# Substitutions in a nanobody directed at peptide methionine sulfoxide reductase

A tryptophan presents its broad aromatic ring on a strand of the target, peptide methionine sulfoxide reductase from Alphaproteobacteria. Histidines, tyrosines and charged residues on the surrounding strands and loops complete the site. The binder is a 121-residue nanobody (VHH). All structures and binding effects described here are computed, not measured.

Target sequence, possibly a single domain of the protein: MTAPDHDPRVLAERLDGWPDGHCEGSFEGRRFGVTLHRSGDGRRIWLYGEERGGGGIVSANLYRLADGEVLLRPCEMPAEVVARFVLGFRPETPS

Starting nanobody: QWQLVESGGGLVQAGGSLRLSCTASGFTFPILKMGWYRQTAGNEREWVAFISSDGKTYYADSVEGRFTISRDNAKNTVYLQMNSLKPEDTAVYYCAALVDDEEEDRFKLYWGQGTPVTVSS

Numbering is sequential along each chain and follows no antibody scheme. In the starting model, the target tryptophan, W46, meets binder L98, F107 and L109 from the CDR3 loop. CDR1 reaches target H37, while the framework lies against target H22, T35, Y48, E50 and R52. Each step makes substitutions in the parent sequence, meaning the best nanobody found so far.

## 1. D100E and R106H

With D100E and R106H in CDR3, predicted binding is much weaker. In the parent sequence, D100 forms a salt bridge with target R44, and R106 only grazes target N61, Y63 and C75. Glutamate keeps the charge but adds length, which may spoil the bridge's geometry. The variant cannot be placed reliably, however, and either substitution could be responsible.

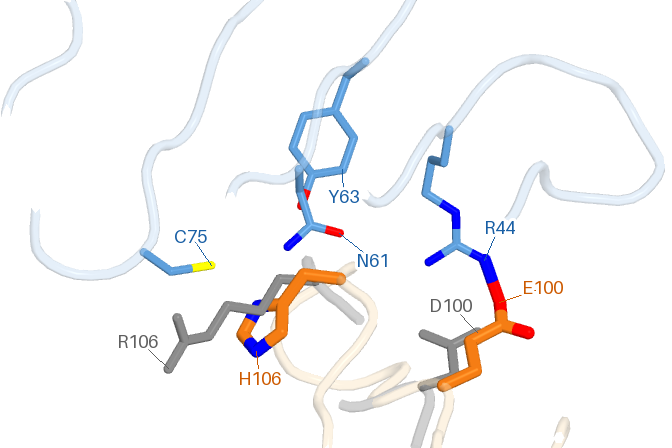
D100E and R106H, with old side chains in gray, new ones in orange, and target R44, N61, Y63 and C75 in blue. In every panel, a dashed line is a polar contact in that particular model; the discussion ignores those that don't recur across predictions.

## 2. R106N and F107E

The CDR3 pair R106N and F107E is predicted to bind far worse. Binder F107 normally rests against target H37, R44 and W46, with a backbone hydrogen bond to target N61. No dependable complex emerges for the variant, plausibly because a carboxylate is costly to bury where a nonpolar ring used to sit.

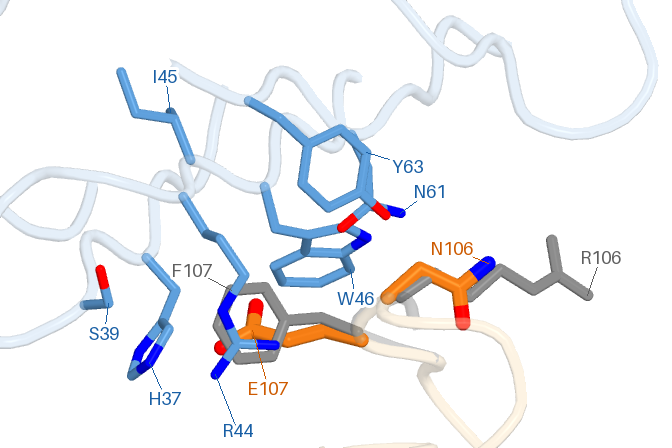
R106N and F107E overlaid on the parent pose, with target H37, R44, W46 and N61.

## 3. K33R and K108Y

Combining K33R in CDR1 with K108Y in CDR3 makes the modelled interaction weaker. Binder K33 hydrogen-bonds to target H37, whereas binder K108 has no lasting contact. Arginine's bulkier tip may fit less well beside the histidine, but the variant's position is too uncertain to tell.

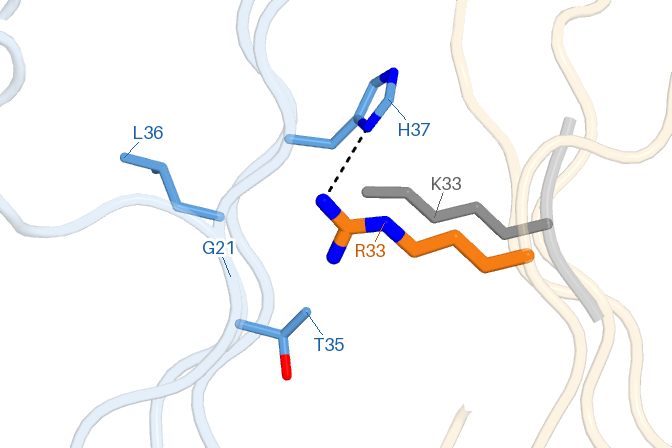
K33R beside target G21, T35, L36 and H37.

## 4. D100Q and D105M

A variant carrying D100Q and D105M in CDR3 is predicted to bind much more weakly. Its contacts are unresolved, but neutral glutamine cannot form the salt bridge to target R44. Binder D105 meets target Y63 through a backbone hydrogen bond, which methionine could in principle retain, so position 100 is the likelier cause.

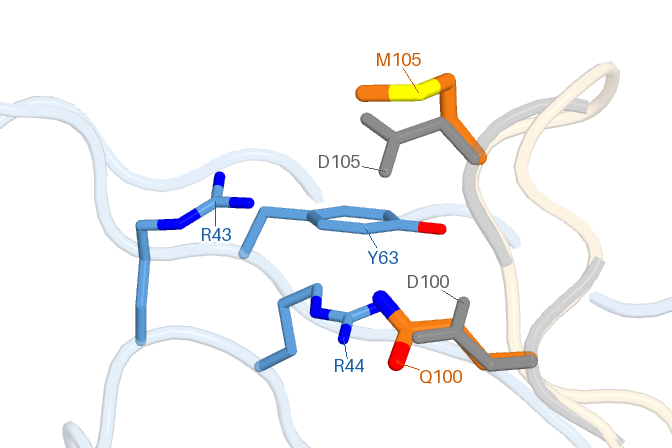
D100Q and D105M superimposed on the parent pose, near target R43, R44 and Y63.

## 5. K33R and L98D

When K33R is paired with L98D in CDR3, the modelled interaction gets much weaker. Binder L98 lies against target H37 and W46, and aspartate would offer those rings a charge in place of a hydrophobic surface. This may explain a larger loss than in step 3, although the variant has no trustworthy pose to inspect.

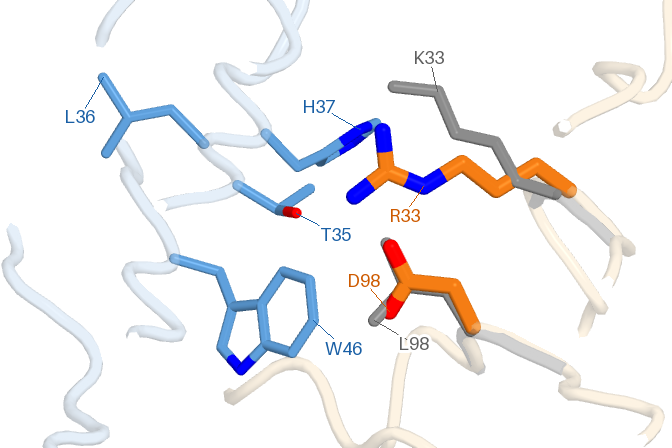
K33R and L98D laid onto the parent pose, with target T35, H37 and W46.

## 6. D100M and D105V

Predicted binding is far weaker with D100M and D105V. Both CDR3 acids become hydrophobic, and the binding arrangement is no longer well defined. As in step 4, target R44 is denied its charged partner. Every replacement of binder D100 so far accompanies a large loss, though always alongside a second substitution.

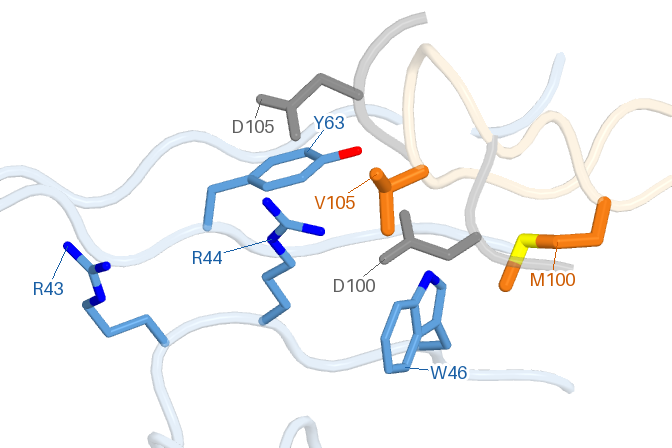
D100M and D105V near target R43, R44, W46 and Y63.

## 7. L98M and F107N

With L98M and F107N, the nanobody is predicted to bind worse. Both original CDR3 residues touch target H37 and W46. Methionine remains hydrophobic, but asparagine is small and polar, so poorer coverage of these rings is a reasonable inference. The new contacts cannot be assigned with confidence, and the starting design remains the parent sequence.

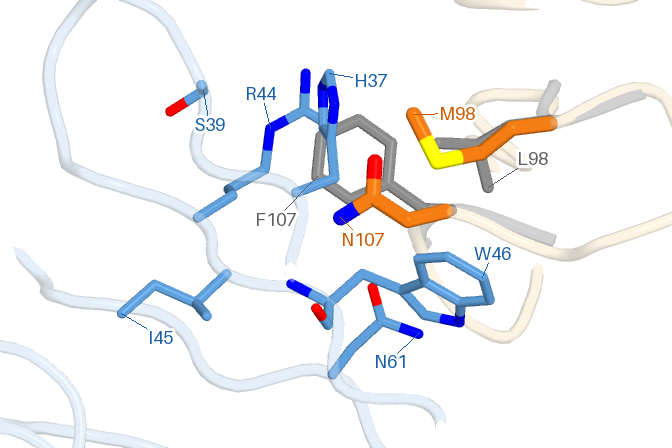
L98M and F107N overlaid on the parent pose, with target H37, R44, W46 and N61.

## 8. Y58Q and D105N

With Y58Q in CDR2 and D105N in CDR3, the nanobody is predicted to bind better. Binder Y58 has no stable contact, whereas Q58 lies against target H22 and hydrogen-bonds to its backbone. Binder N105 sheds a negative charge and retains the backbone bond to target Y63.

Elsewhere, binder E46 gains contact with target R52, and binder K33 loses its hydrogen bond to target H37. The added contacts or the neutralized loop could account for the gain. Both substitutions enter the parent sequence.

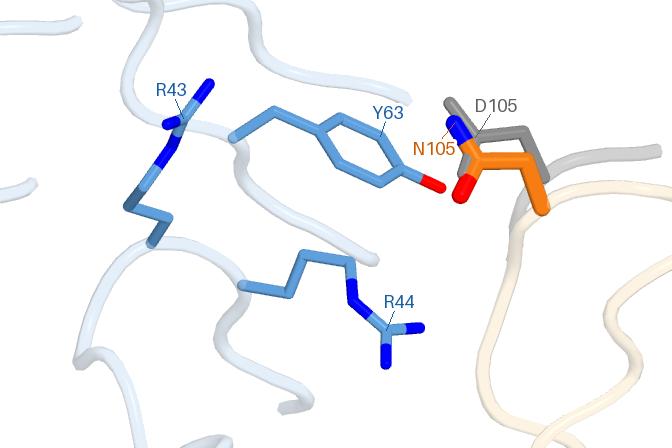
D105N beside target R43, R44 and Y63.

## 9. L32H and F107T

L32H in CDR1 and F107T in CDR3 together weaken predicted binding. Binder H32 touches target H37, as leucine does. Binder T107 keeps contact with target H37, W46 and N61 and hydrogen-bonds to target R44, but lacks phenylalanine's reach to target S39 and I45.

Binder D100 gains a hydrogen bond to target H37, while the framework loses a salt bridge to target E50 and a contact with target R52. The new polar bonds apparently do not repay these losses.

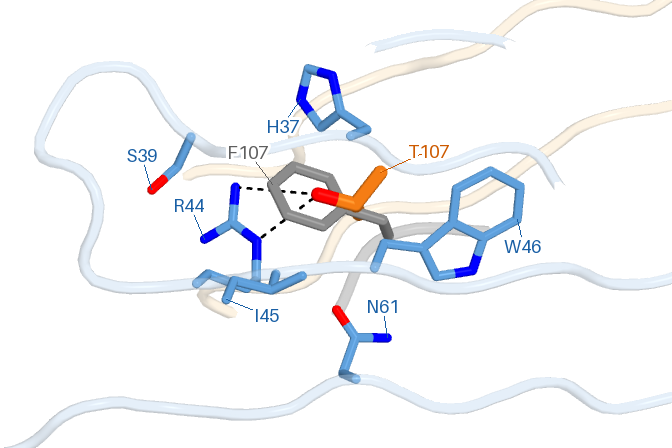
F107T among target H37, S39, R44, I45, W46 and N61.

## 10. Q58S and F107T

The modelled interaction gets much weaker with Q58S and F107T. Serine is probably too short to reproduce glutamine's contacts with target H22, and threonine again shrinks the side chain facing target W46. The effects may compound, but the variant's placement is too doubtful to confirm this.

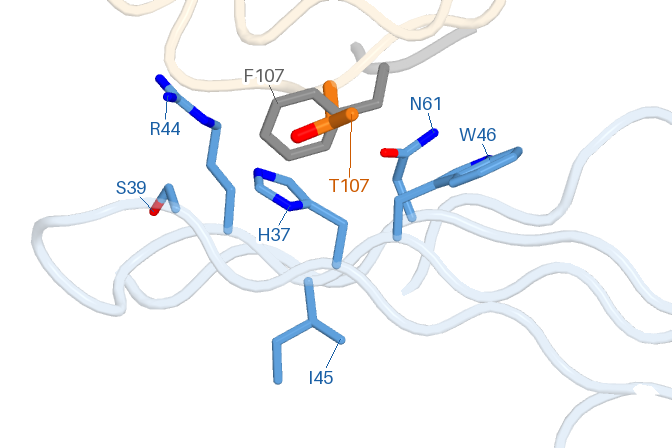
F107T facing target H37, R44, W46 and N61.

## 11. Q58L and F107M

Q58L and F107M leave predicted binding about the same. Binder M107 preserves packing with target H37, R44, I45 and W46 and the backbone bond to target N61, suggesting that a long, flexible, nonpolar chain can stand in for the ring. Binder L58 trades target H22 for G21. New hydrogen bonds, from binder K33 to target H37 and from the binder E104 backbone to target R73, may offset any cost. The parent sequence is retained.

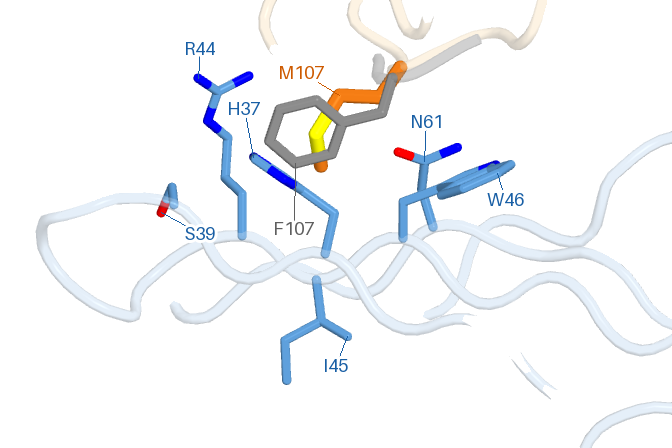
F107M with target H37, R44, I45, W46 and N61.

## 12. Q58N and L109Y

The variant with Q58N and L109Y is predicted to bind about as well as the parent sequence. In CDR3, tyrosine covers target W46 and Y48 just as leucine does. The shorter binder N58 no longer holds target H22, while binder E44 gains a salt bridge to target R52. Glutamine's contact therefore seems dispensable or readily compensated. Neither substitution is carried forward.

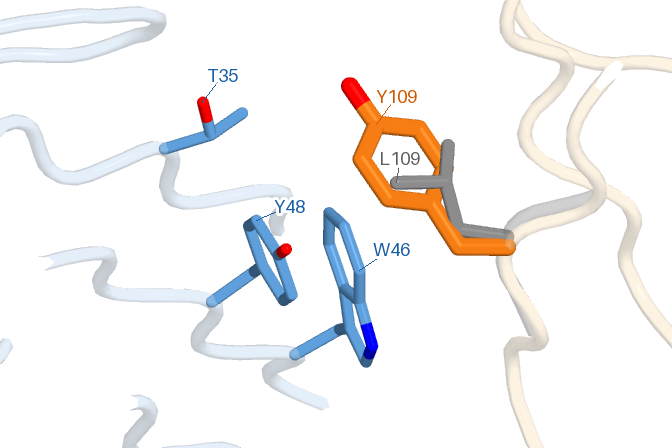
L109Y beside target T35, W46 and Y48.

## 13. K33I and N105I

K33I in CDR1 and N105I in CDR3 make the modelled interaction stronger. The contacts do not explain why: binder position 33 still touches target H37, and position 105 keeps its backbone bond to target Y63. Isoleucine may be easier to bury, or its branching may restrain the loops. Both substitutions join the parent sequence.

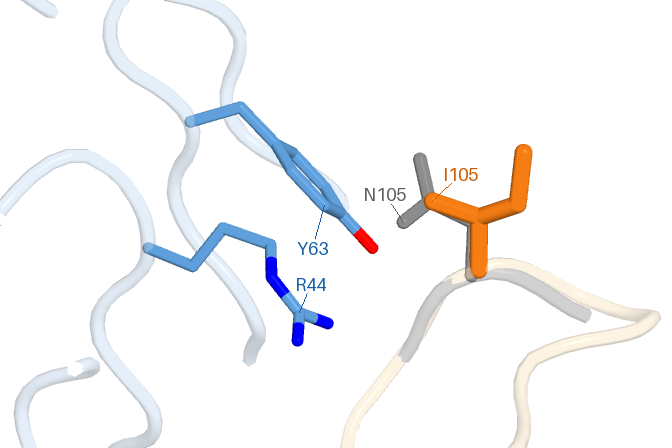
N105I near target R44 and Y63.

## 14. L32D and S52T

After L32D in CDR1 and S52T in CDR2, the design is predicted to bind more tightly. Binder D32 keeps leucine's contact with target H37 and adds a hydrogen bond, for which a carboxylate and a histidine ring are well matched. Binder Y37 also gains contact with target E50. Neither serine nor threonine at binder position 52 steadily touches the target, so the aspartate is the likelier contributor, although it is not tested alone. Both are carried forward.

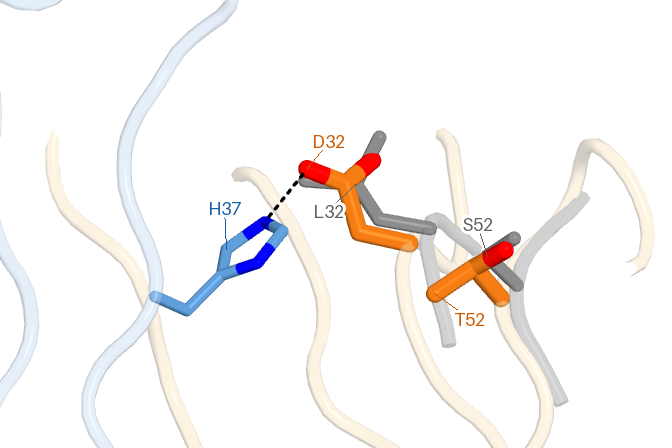
L32D and S52T with target H37.

## 15. R106T and F107L

Introducing R106T and F107L into CDR3 gives much weaker predicted binding. Binder T106 forms hydrogen bonds with target Y63 and R73, where arginine makes only glancing contacts. Binder L107 keeps target W46 and the backbone bond to N61, but loses target H37, S39 and R44. Binder D32 also disengages from target H37. Hydrophobicity alone seems insufficient at position 107, perhaps because leucine lacks the reach of phenylalanine or methionine.

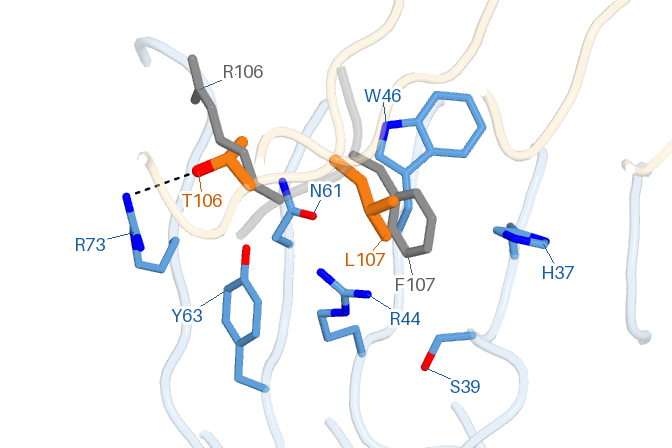
R106T and F107L among target H37, R44, W46, Y63 and R73.

## 16. D32N and E104Q

The acid-to-amide pair D32N and E104Q is predicted to bind more weakly. Binder N32 merely brushes target H37, losing aspartate's hydrogen bond, while CDR3 position 104 has no persistent contact before or after. Because asparagine and aspartate are similar in size, the carboxylate itself probably matters, though an effect of E104Q cannot be excluded. The parent sequence stands.

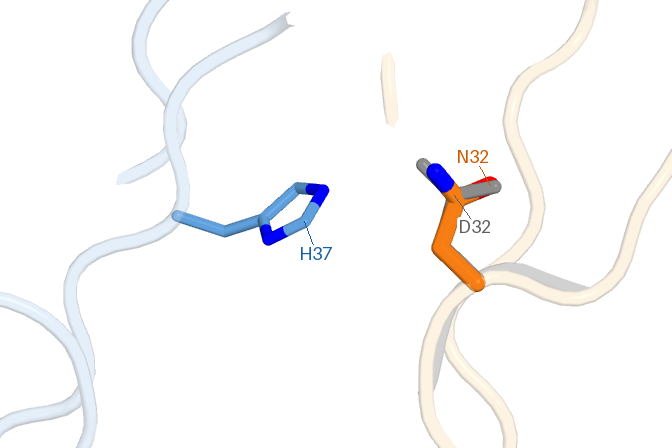
D32N beside target H37.

## The resulting design and the target's preferences

The best design comes from step 14 and carries L32D, K33I, S52T, Y58Q and D105I. It is predicted to bind far better than the starting nanobody, and its interface is modelled with confidence.

Final nanobody: QWQLVESGGGLVQAGGSLRLSCTASGFTFPIDIMGWYRQTAGNEREWVAFITSDGKTQYADSVEGRFTISRDNAKNTVYLQMNSLKPEDTAVYYCAALVDDEEEIRFKLYWGQGTPVTVSS

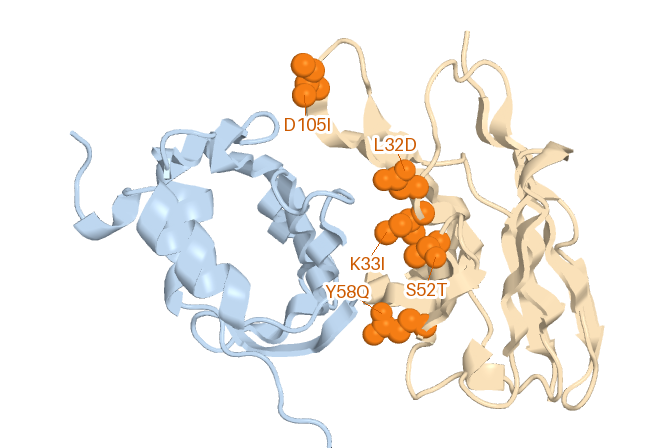
The whole final complex, with the target in pale blue, the binder in pale orange, and side chains that differ from the start as orange spheres.

The predictions favor a hydrophobic CDR3 surface over target H37, W46 and Y48. This means leucine at binder position 98, leucine or tyrosine at 109, and a far-reaching nonpolar side chain at 107, either phenylalanine or possibly methionine. Beside this patch, they favor aspartate at binder position 100 to pair with target R44, and aspartate at 32 with isoleucine at 33 to engage target H37.

Binder position 105 bonds to target Y63 through the backbone and accommodates isoleucine. Glutamine at 58 reaches target H22 but appears replaceable. The framework, never varied here, completes the interface: binder R45 and E46 form salt bridges with target E50 and R52, and binder W47 and W111 cover target H22 and Y48.

Because all substitutions come in pairs, these preferences remain inferences. On that basis, the predictions argue against replacing binder D100, placing an acid at 98, using arginine at 33, exchanging the carboxylate at 32 for an amide, or putting a polar or shorter, branched side chain at 107.